Shaping an antibody Fv against MOCS2A

This site on MOCS2A from Neoheterodontei poses a mixed chemical problem. An acidic loop carrying a tyrosine lies beside hydrophobic side chains, so a binder must cover nonpolar surface while finding partners for the charges and backbone groups it takes out of water. Nothing here has been assayed: all structures and binding effects are computed predictions.

Target sequence: MGELVKITVLFFAKSRELVGNKSSELEVKSDVRPTDLLQSIISKHNSLQILSGSLLLSINEDYVDINSEEIVSLKSGDTVAVIPPISGG

Starting Fv: VH: QVQLVQSGSEVKKPGASVKVSCKASGYKFSSRLNSWVRQAPGQGLEWMGWILPIVGATKYGNNLQGRVTVTTDTSTATAYMEVRSLTSDDTAVYYCARDNFILDLYTMDVWGQGTLVTVSS VL: DVVMTQSPLSLPVTLGQPASISCRSSQSLDDDDLEDLVNWFQQRPGQSPRRLIYKLSDRDSGVPDRFSGSGSGTTFTLKISRVEAEDVGIYYCMQTLDYMLTFGQGTKVEIK

Folding the sequences together gives this model.
Amino acid sequence: MGELVKITVLFFAKSRELVGNKSSELEVKSDVRPTDLLQSIISKHNSLQILSGSLLLSINEDYVDINSEEIVSLKSGDTVAVIPPISGG
Amino acid sequence: QVQLVQSGSEVKKPGASVKVSCKASGYKFSSRLNSWVRQAPGQGLEWMGWILPIVGATKYGNNLQGRVTVTTDTSTATAYMEVRSLTSDDTAVYYCARDNFILDLYTMDVWGQGTLVTVSS
Amino acid sequence: DVVMTQSPLSLPVTLGQPASISCRSSQSLDDDDLEDLVNWFQQRPGQSPRRLIYKLSDRDSGVPDRFSGSGSGTTFTLKISRVEAEDVGIYYCMQTLDYMLTFGQGTKVEIK
Repeated sequence: MGELVKITVLFFAKSRELVGNKSSELEVKSDVRPTDLLQSIISKHNSLQILSGSLLLSINEDYVDINSEEIVSLKSGDTVAVIPPISGG
Repeated sequence: QVQLVQSGSEVKKPGASVKVSCKASGYKFSSRLNSWVRQAPGQGLEWMGWILPIVGATKYGNNLQGRVTVTTDTSTATAYMEVRSLTSDDTAVYYCARDNFILDLYTMDVWGQGTLVTVSS
Repeated sequence: DVVMTQSPLSLPVTLGQPASISCRSSQSLDDDDLEDLVNWFQQRPGQSPRRLIYKLSDRDSGVPDRFSGSGSGTTFTLKISRVEAEDVGIYYCMQTLDYMLTFGQGTKVEIK
């Protein structure tokens, strides 16, 4: 059984522009792969789809590898940040 | 306890390169930025660049473009900063620092002890 | 690139009295979240820099409450409400706009 937890999603730069808010609240399964977590966020905020192949993710201030198959454990009150692509400069 | 320990001082000739190491402990090295800052004698702080090891992204200051390379070895939790084509203007103390400024949370919250690089003919 | 300009560059102060350091950005930081990009650092003689203030006004762990940061637009201020002997050193503002980090020139605080 997947337990649902309530997380705060933070948006920065282009992702904030596309969503129209600095933050959002989302209920997700407590044990997820990073890619599944990202898809849940994009499902709620469809405007992010145009960046989907290039977004960075962090959980509680730690950047995560989107492509990791390792399950992350979330709890209510956790923060997840959606970060647009970093370009050189 | 979070620590950044840098390699020892170096003396170099103009035209040479220098590579300074910064070994991290007490945190998940690959999931935080590593930033580099230098300070010439009697001068202020100058940001050089950063690297985010988990994805390999880098950014460099405009004054040093083309001469500075920041890299990491995640298996040893060590960041490296290299300056090529040294001149006497590159004489400075070089610092590494842990960073997470992209999230607007905390910038350069832990600093290494500094590495003096002296460039003299 | 954003340039951060500090004033004064040298600040002799009397123990127990307030001190104020100003930092001005060449680019307006009026947006609600851009002011959060301003940080303050302290460098005591012979030591590595230490973070004092981040996100404009938040004190780092272990920083006494006599330190405070504020500002908006292009002007940002670090205040020390009551200067103590341990506060001697050089203070730097720094901003992080566009993934670039830029320090001010530094303000040297000394006891007169």

Numbering is sequential along each chain. Each round modifies the best design so far, called the parent.

Round 1. Heavy-chain R32->Y + L52->Y + K59->H + L105->N is expected to weaken binding greatly. In the parent, heavy-chain R32 forms a salt bridge with target D62 and hydrogen-bonds to the backbone of target E61, while heavy-chain L52 rests against target Y63. Tyrosine cannot replace that charge pair, but the variant has no reliable pose, so the cause stays uncertain.

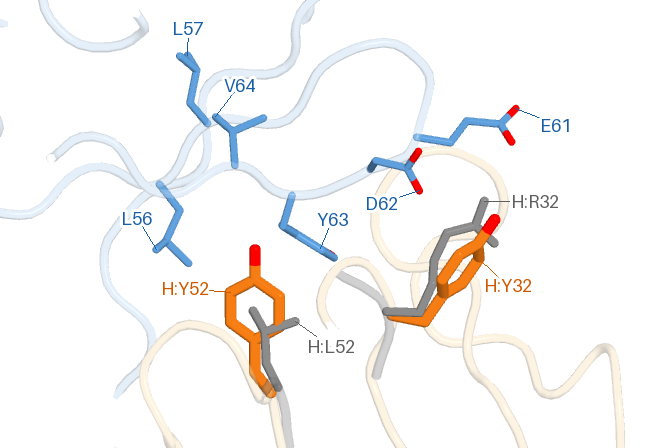
Heavy-chain L52->Y + R32->Y, overlaid on the parent's pose near target E61, D62 and Y63, with old side chains gray, new ones orange and target residues blue. These views use one predicted model apiece and draw its polar contacts as dashes; only those that persist from model to model count as bonds in the text.

Round 2. Carrying heavy-chain D104->L, the binder is predicted to attach about as firmly as before. Leucine gives up the aspartate's contact with target F12, and light-chain D33 stops packing against target R16. Neither contact appears essential.

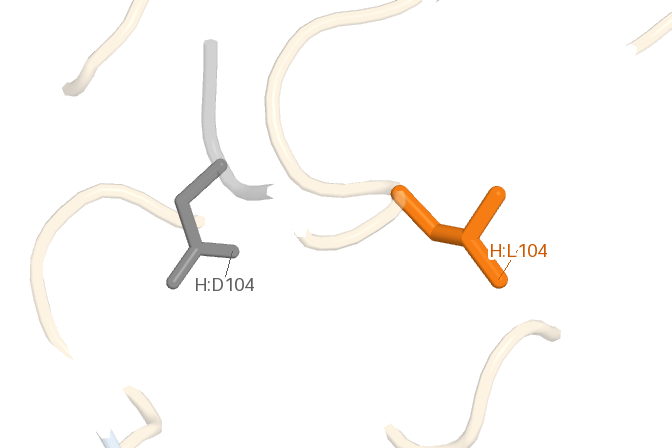
Heavy-chain D104->L, with the parent overlaid on the new pose.

Round 3. Versus the parent, the heavy-chain N100->R + D104->Y variant is modelled as a roughly equal binder. Arginine turns a glancing contact with target E61 into a salt bridge, and tyrosine keeps the contact with target F12. The cost of desolvating the charges may cancel their attraction.

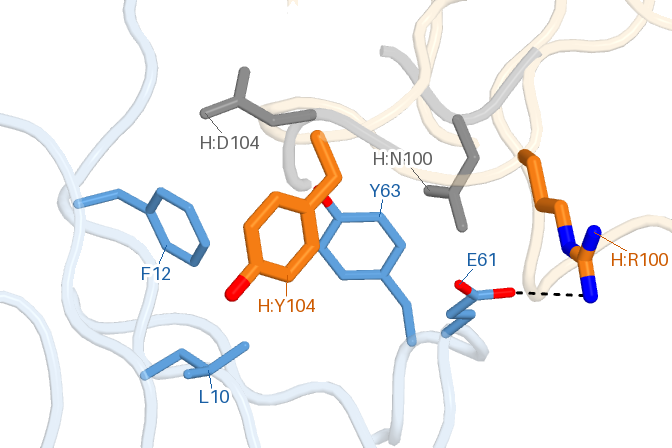
Heavy-chain N100->R + D104->Y with target L10, F12, E61 and Y63.

Round 4. Grafting heavy-chain Y106->F + light-chain D33->N + light-chain Y99->H onto the parent loosens its predicted grip. Phenylalanine lacks the hydroxyl for the hydrogen bond to target E61, asparagine lacks the charge that pairs with target R16, and histidine offers target I86 a smaller ring. Any of these could matter, and the variant cannot be placed with confidence.

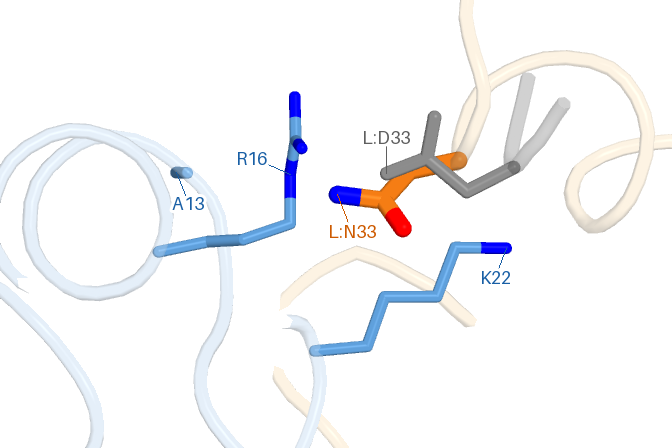
Light-chain D33->N with target A13, R16 and K22.

Round 5. Heavy-chain S30->I + heavy-chain I102->P + light-chain L101->Q is expected to improve binding, and the variant becomes the parent. In CDR-H3, proline meets target F12 where isoleucine met target I83. Heavy-chain F101 gains a backbone hydrogen bond to target Y63, while heavy-chain D104 leaves target F12. Proline may hold the loop in a useful shape, although the other two substitutions, which make no lasting contact, could help indirectly.

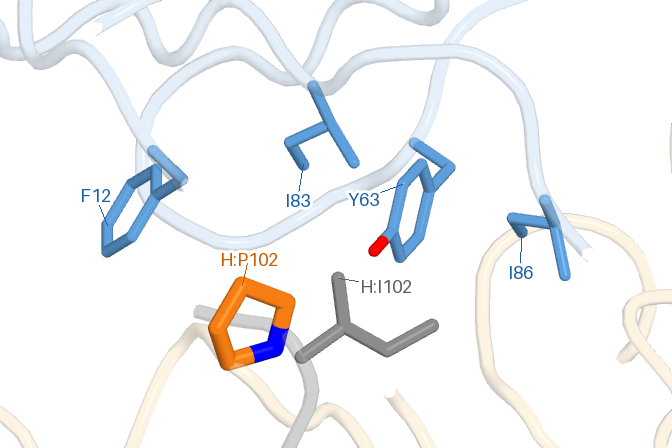
Heavy-chain I102->P with target F12, Y63, I83 and I86.

Round 6. Carrying heavy-chain L52->Y + T58->P + N100->V + L105->A, the binder is predicted to attach far less firmly. In the parent, heavy-chain N100 hydrogen-bonds to the backbone of target E61, and heavy-chain L105 lies against that residue. No dependable pose emerges. As in round 1, tyrosine may crowd target Y63, but L52->Y is never tested alone.

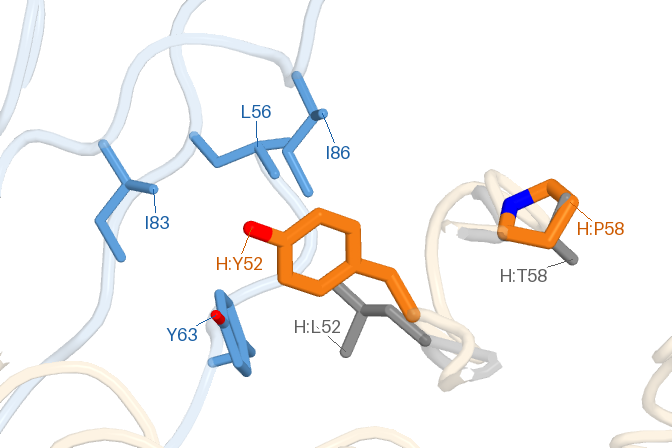
Heavy-chain L52->Y + T58->P with target L56, Y63, I83 and I86.

Round 7. Versus the parent, the heavy-chain R32->K variant is predicted to be the stronger binder, and it is carried forward. This CDR-H1 lysine keeps both the salt bridge to target D62 and the hydrogen bond to the backbone of target E61. Light-chain Y99 also gains contact with target I83. The more compact cation may let the interface settle better.

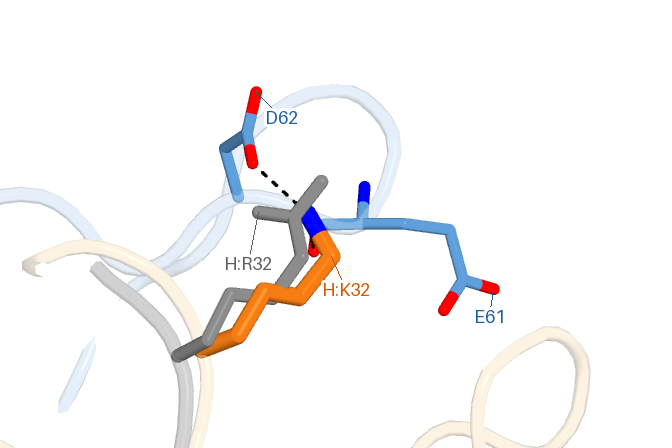
Heavy-chain R32->K with target E61 and D62.

Round 8. Grafting heavy-chain S31->G + I54->V and light-chain D32->E + D98->Y onto the parent improves its computed grip, and all four are kept. Glycine retains the backbone-to-backbone bond with target Y63 but sheds serine's other contacts. Valine touches target V64 and D65 but no longer Y63, glutamate preserves a salt bridge to target K22, and tyrosine has no stable partner. Light-chain D33 and Y99 also lose contacts, so the interface does not explain the gain.

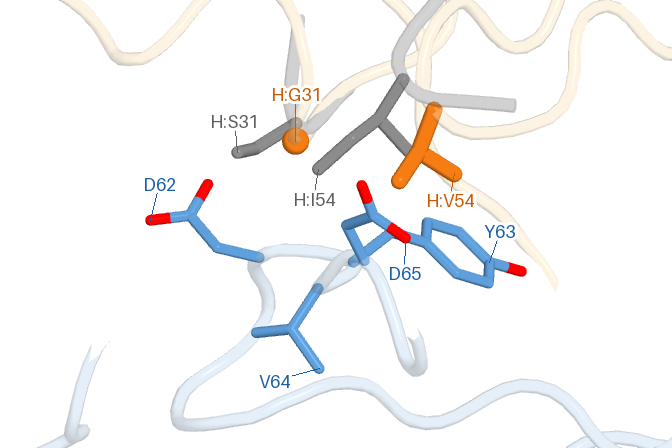
Heavy-chain S31->G + I54->V with target D62, Y63, V64 and D65.

Round 9. Heavy-chain I30->V + light-chain D33->E + light-chain Y99->Q is expected to leave binding about as it is. Glutamate loses the salt bridge to target R16, whereas glutamine stays against target I86 and adds a hydrogen bond to the backbone of target P85. Heavy-chain V54 also reaches target Y63. The gains and the loss may balance.

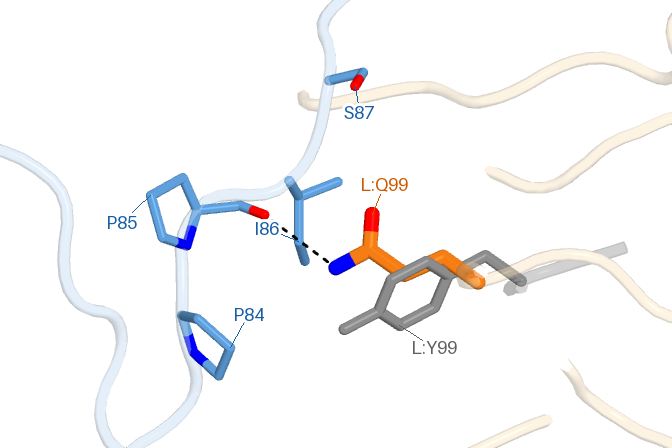
Light-chain Y99->Q with target P84, P85, I86 and S87.

Round 10. Carrying heavy-chain L33->F + light-chain E35->D, the binder is predicted to attach more firmly, and it becomes the parent. Leucine lay against target Y63 alone, while the broader phenylalanine spans target Y63 and I86. This extra nonpolar coverage is the likelier cause, since light-chain position 35 makes no persistent contact, but the two substitutions are not separated.

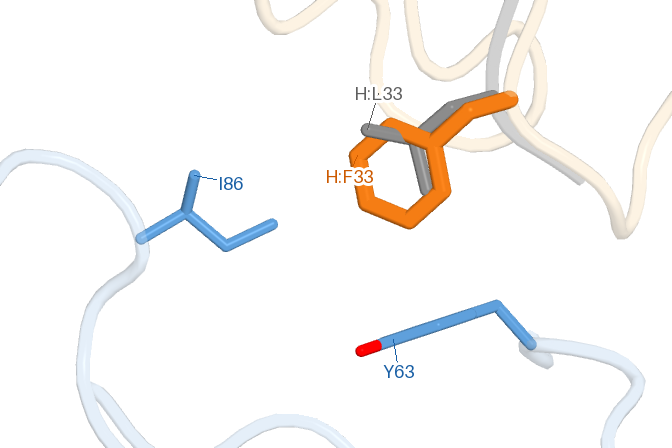
Heavy-chain L33->F with target Y63 and I86.

Round 11. Versus the parent, the heavy-chain V55->S + A57->T + F101->G variant is modelled as a much weaker binder. The two CDR-H2 positions hardly engage the target. In CDR-H3, the backbone bond from position 101 to target Y63 disappears, as does the bond from heavy-chain N100 to target E61. Glycine has the necessary backbone atoms, so its flexibility may be unsettling the loop.

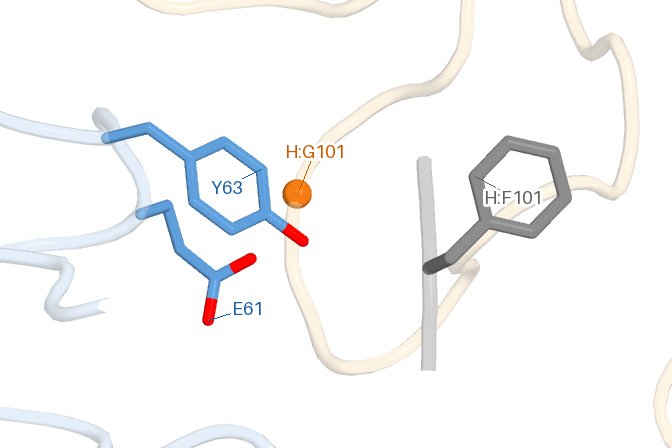
Heavy-chain F101->G near target E61 and Y63, with the parent overlaid on the new pose.

Round 12. Grafting heavy-chain D104->L onto the current parent leaves its predicted grip essentially unchanged. The aspartate now only grazes target E61, and leucine finds no regular partner. As in round 2, the position seems tolerant.

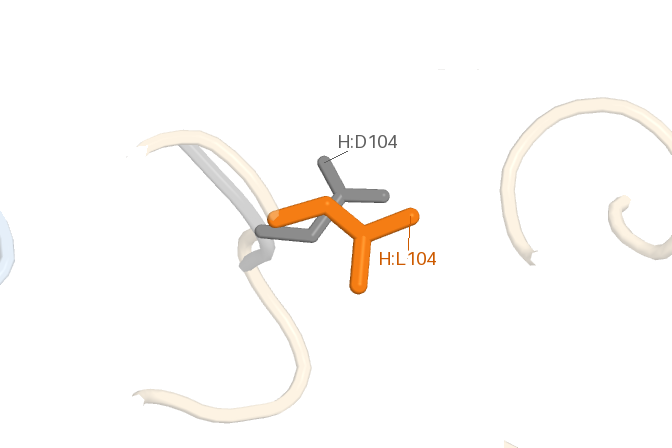
Close-up of heavy-chain D104->L.

Round 13. Heavy-chain F101->G + heavy-chain D104->L + light-chain V38->L is expected to weaken binding. Glycine again loses the bond to target Y63, heavy-chain N100 switches its hydrogen bonding from target E61 to Y63, and heavy-chain P102 leaves target F12. New contacts, including heavy-chain L104 against target F12 and Y63, apparently fail to compensate for the rearranged loop.

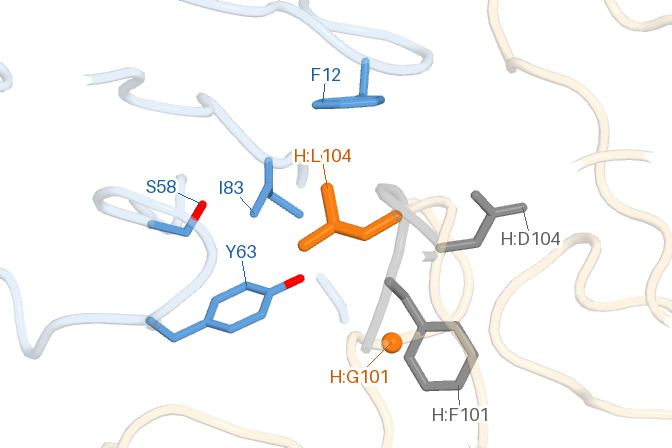
Heavy-chain F101->G + D104->L near target F12, Y63 and I83, with the parent overlaid on the new pose.

Round 14. Carrying heavy-chain D99->V + light-chain Y99->P + light-chain M100->R, the binder is predicted to attach much less firmly. Proline abandons the tyrosine's contact with target I86. The other two positions have no consistent target contact but may support CDR-H3, which loses its hydrogen bonds to target E61 and Y63 even as heavy-chain F101 gains packing.

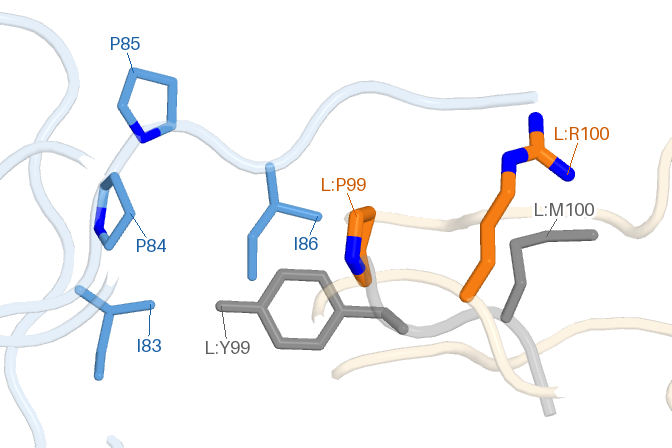
Light-chain Y99->P + M100->R with target I83, P84, P85 and I86.

Round 15. Versus the parent, the heavy-chain N100->A + F101->G variant is predicted to be the weaker binder. The two positions lose their hydrogen bonds to target E61 and Y63, respectively. Heavy-chain D104 also ends up near target E61, where the two negative charges probably repel.

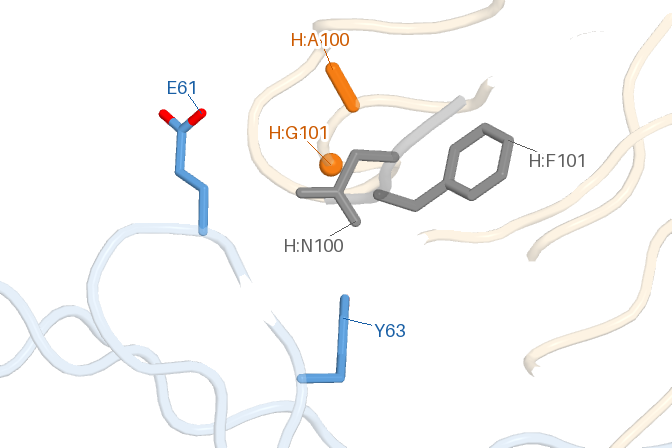
Heavy-chain N100->A + F101->G with target E61 and Y63.

Round 16. Grafting heavy-chain V55->S onto the parent loosens its modelled grip. Valine has no lasting target contact, serine merely brushes target L56, and heavy-chain L103 gains packing against target Y63 and A81. These contacts do not account for the loss; valine may instead help CDR-H2 hold its shape.

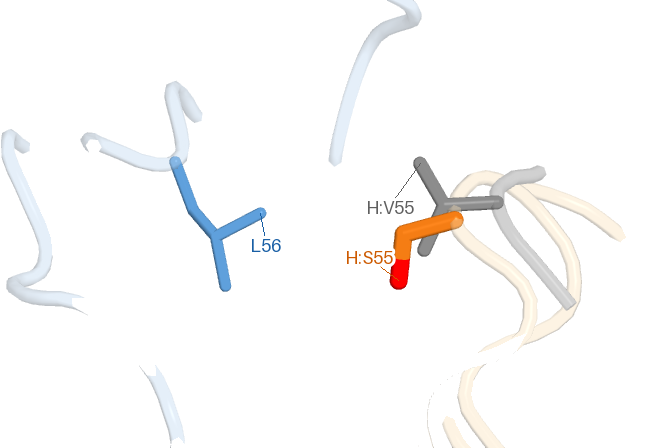
Heavy-chain V55->S with target L56.

Round 17. Heavy-chain V55->S + D104->L is expected to weaken binding. Neither new side chain engages the target closely, although heavy-chain L103 reaches target A81 and light-chain Y99 reaches target I83. Rounds 12 and 16 test each substitution alone and point to the serine as the cause.

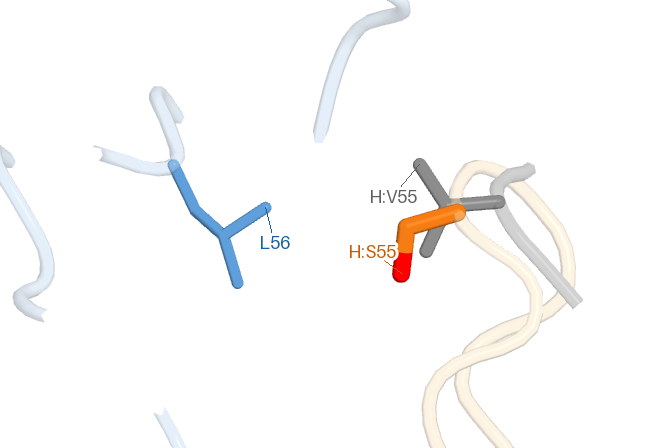
Heavy-chain V55->S beside target L56.

The best design overall comes from round 10 and combines the substitutions of rounds 5, 7, 8 and 10. Its interface is confidently modelled, and it is predicted to bind far better than the starting Fv.

Final Fv: VH: QVQLVQSGSEVKKPGASVKVSCKASGYKFIGKFNSWVRQAPGQGLEWMGWILPVVGATKYGNNLQGRVTVTTDTSTATAYMEVRSLTSDDTAVYYCARDNFPLDLYTMDVWGQGTLVTVSS VL: DVVMTQSPLSLPVTLGQPASISCRSSQSLDDEDLDDLVNWFQQRPGQSPRRLIYKLSDRDSGVPDRFSGSGSGTTFTLKISRVEAEDVGIYYCMQTLYYMQTFGQGTKVEIK

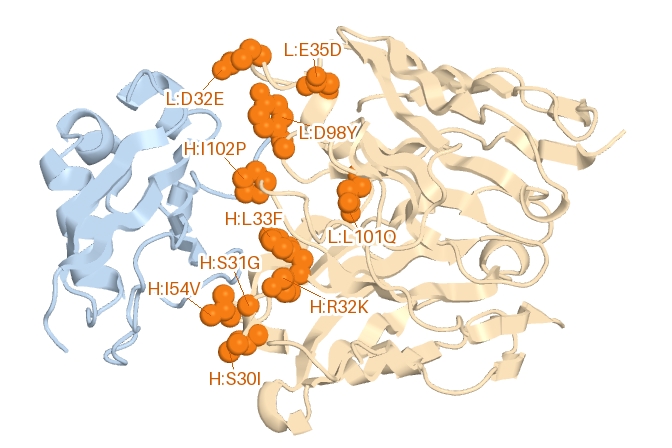
The final complex, with the target pale blue, the binder pale orange and side chains that differ from the start as orange spheres.

The predictions favor a binder that matches the target's acidic loop in both charge and backbone bonding. Lysine is preferred to arginine at heavy-chain 32, opposite target D62. Heavy-chain G31 and F101 use their backbones to bond with target Y63, while polar heavy-chain N100 bonds to the backbone of target E61. Acidic light-chain E32 and D33 together pair with target R16 and K22.

Around these bonds, the predictions favor nonpolar coverage. An aromatic ring at heavy-chain 33 spans target Y63 and I86, and heavy-chain W50 and light-chain Y99 also cover that isoleucine. Aliphatic heavy-chain L52 and V54 rest against target Y63, while heavy-chain P102 and L103 together cover target L10, F12 and I83. Heavy-chain 104 tolerates varied side chains.

The predictions disfavor serine at heavy-chain 55, although that position scarcely meets the target. Glycine at heavy-chain 101, tyrosine at heavy-chain 52 and proline at light-chain 99 also look best avoided, though each is seen only alongside other substitutions.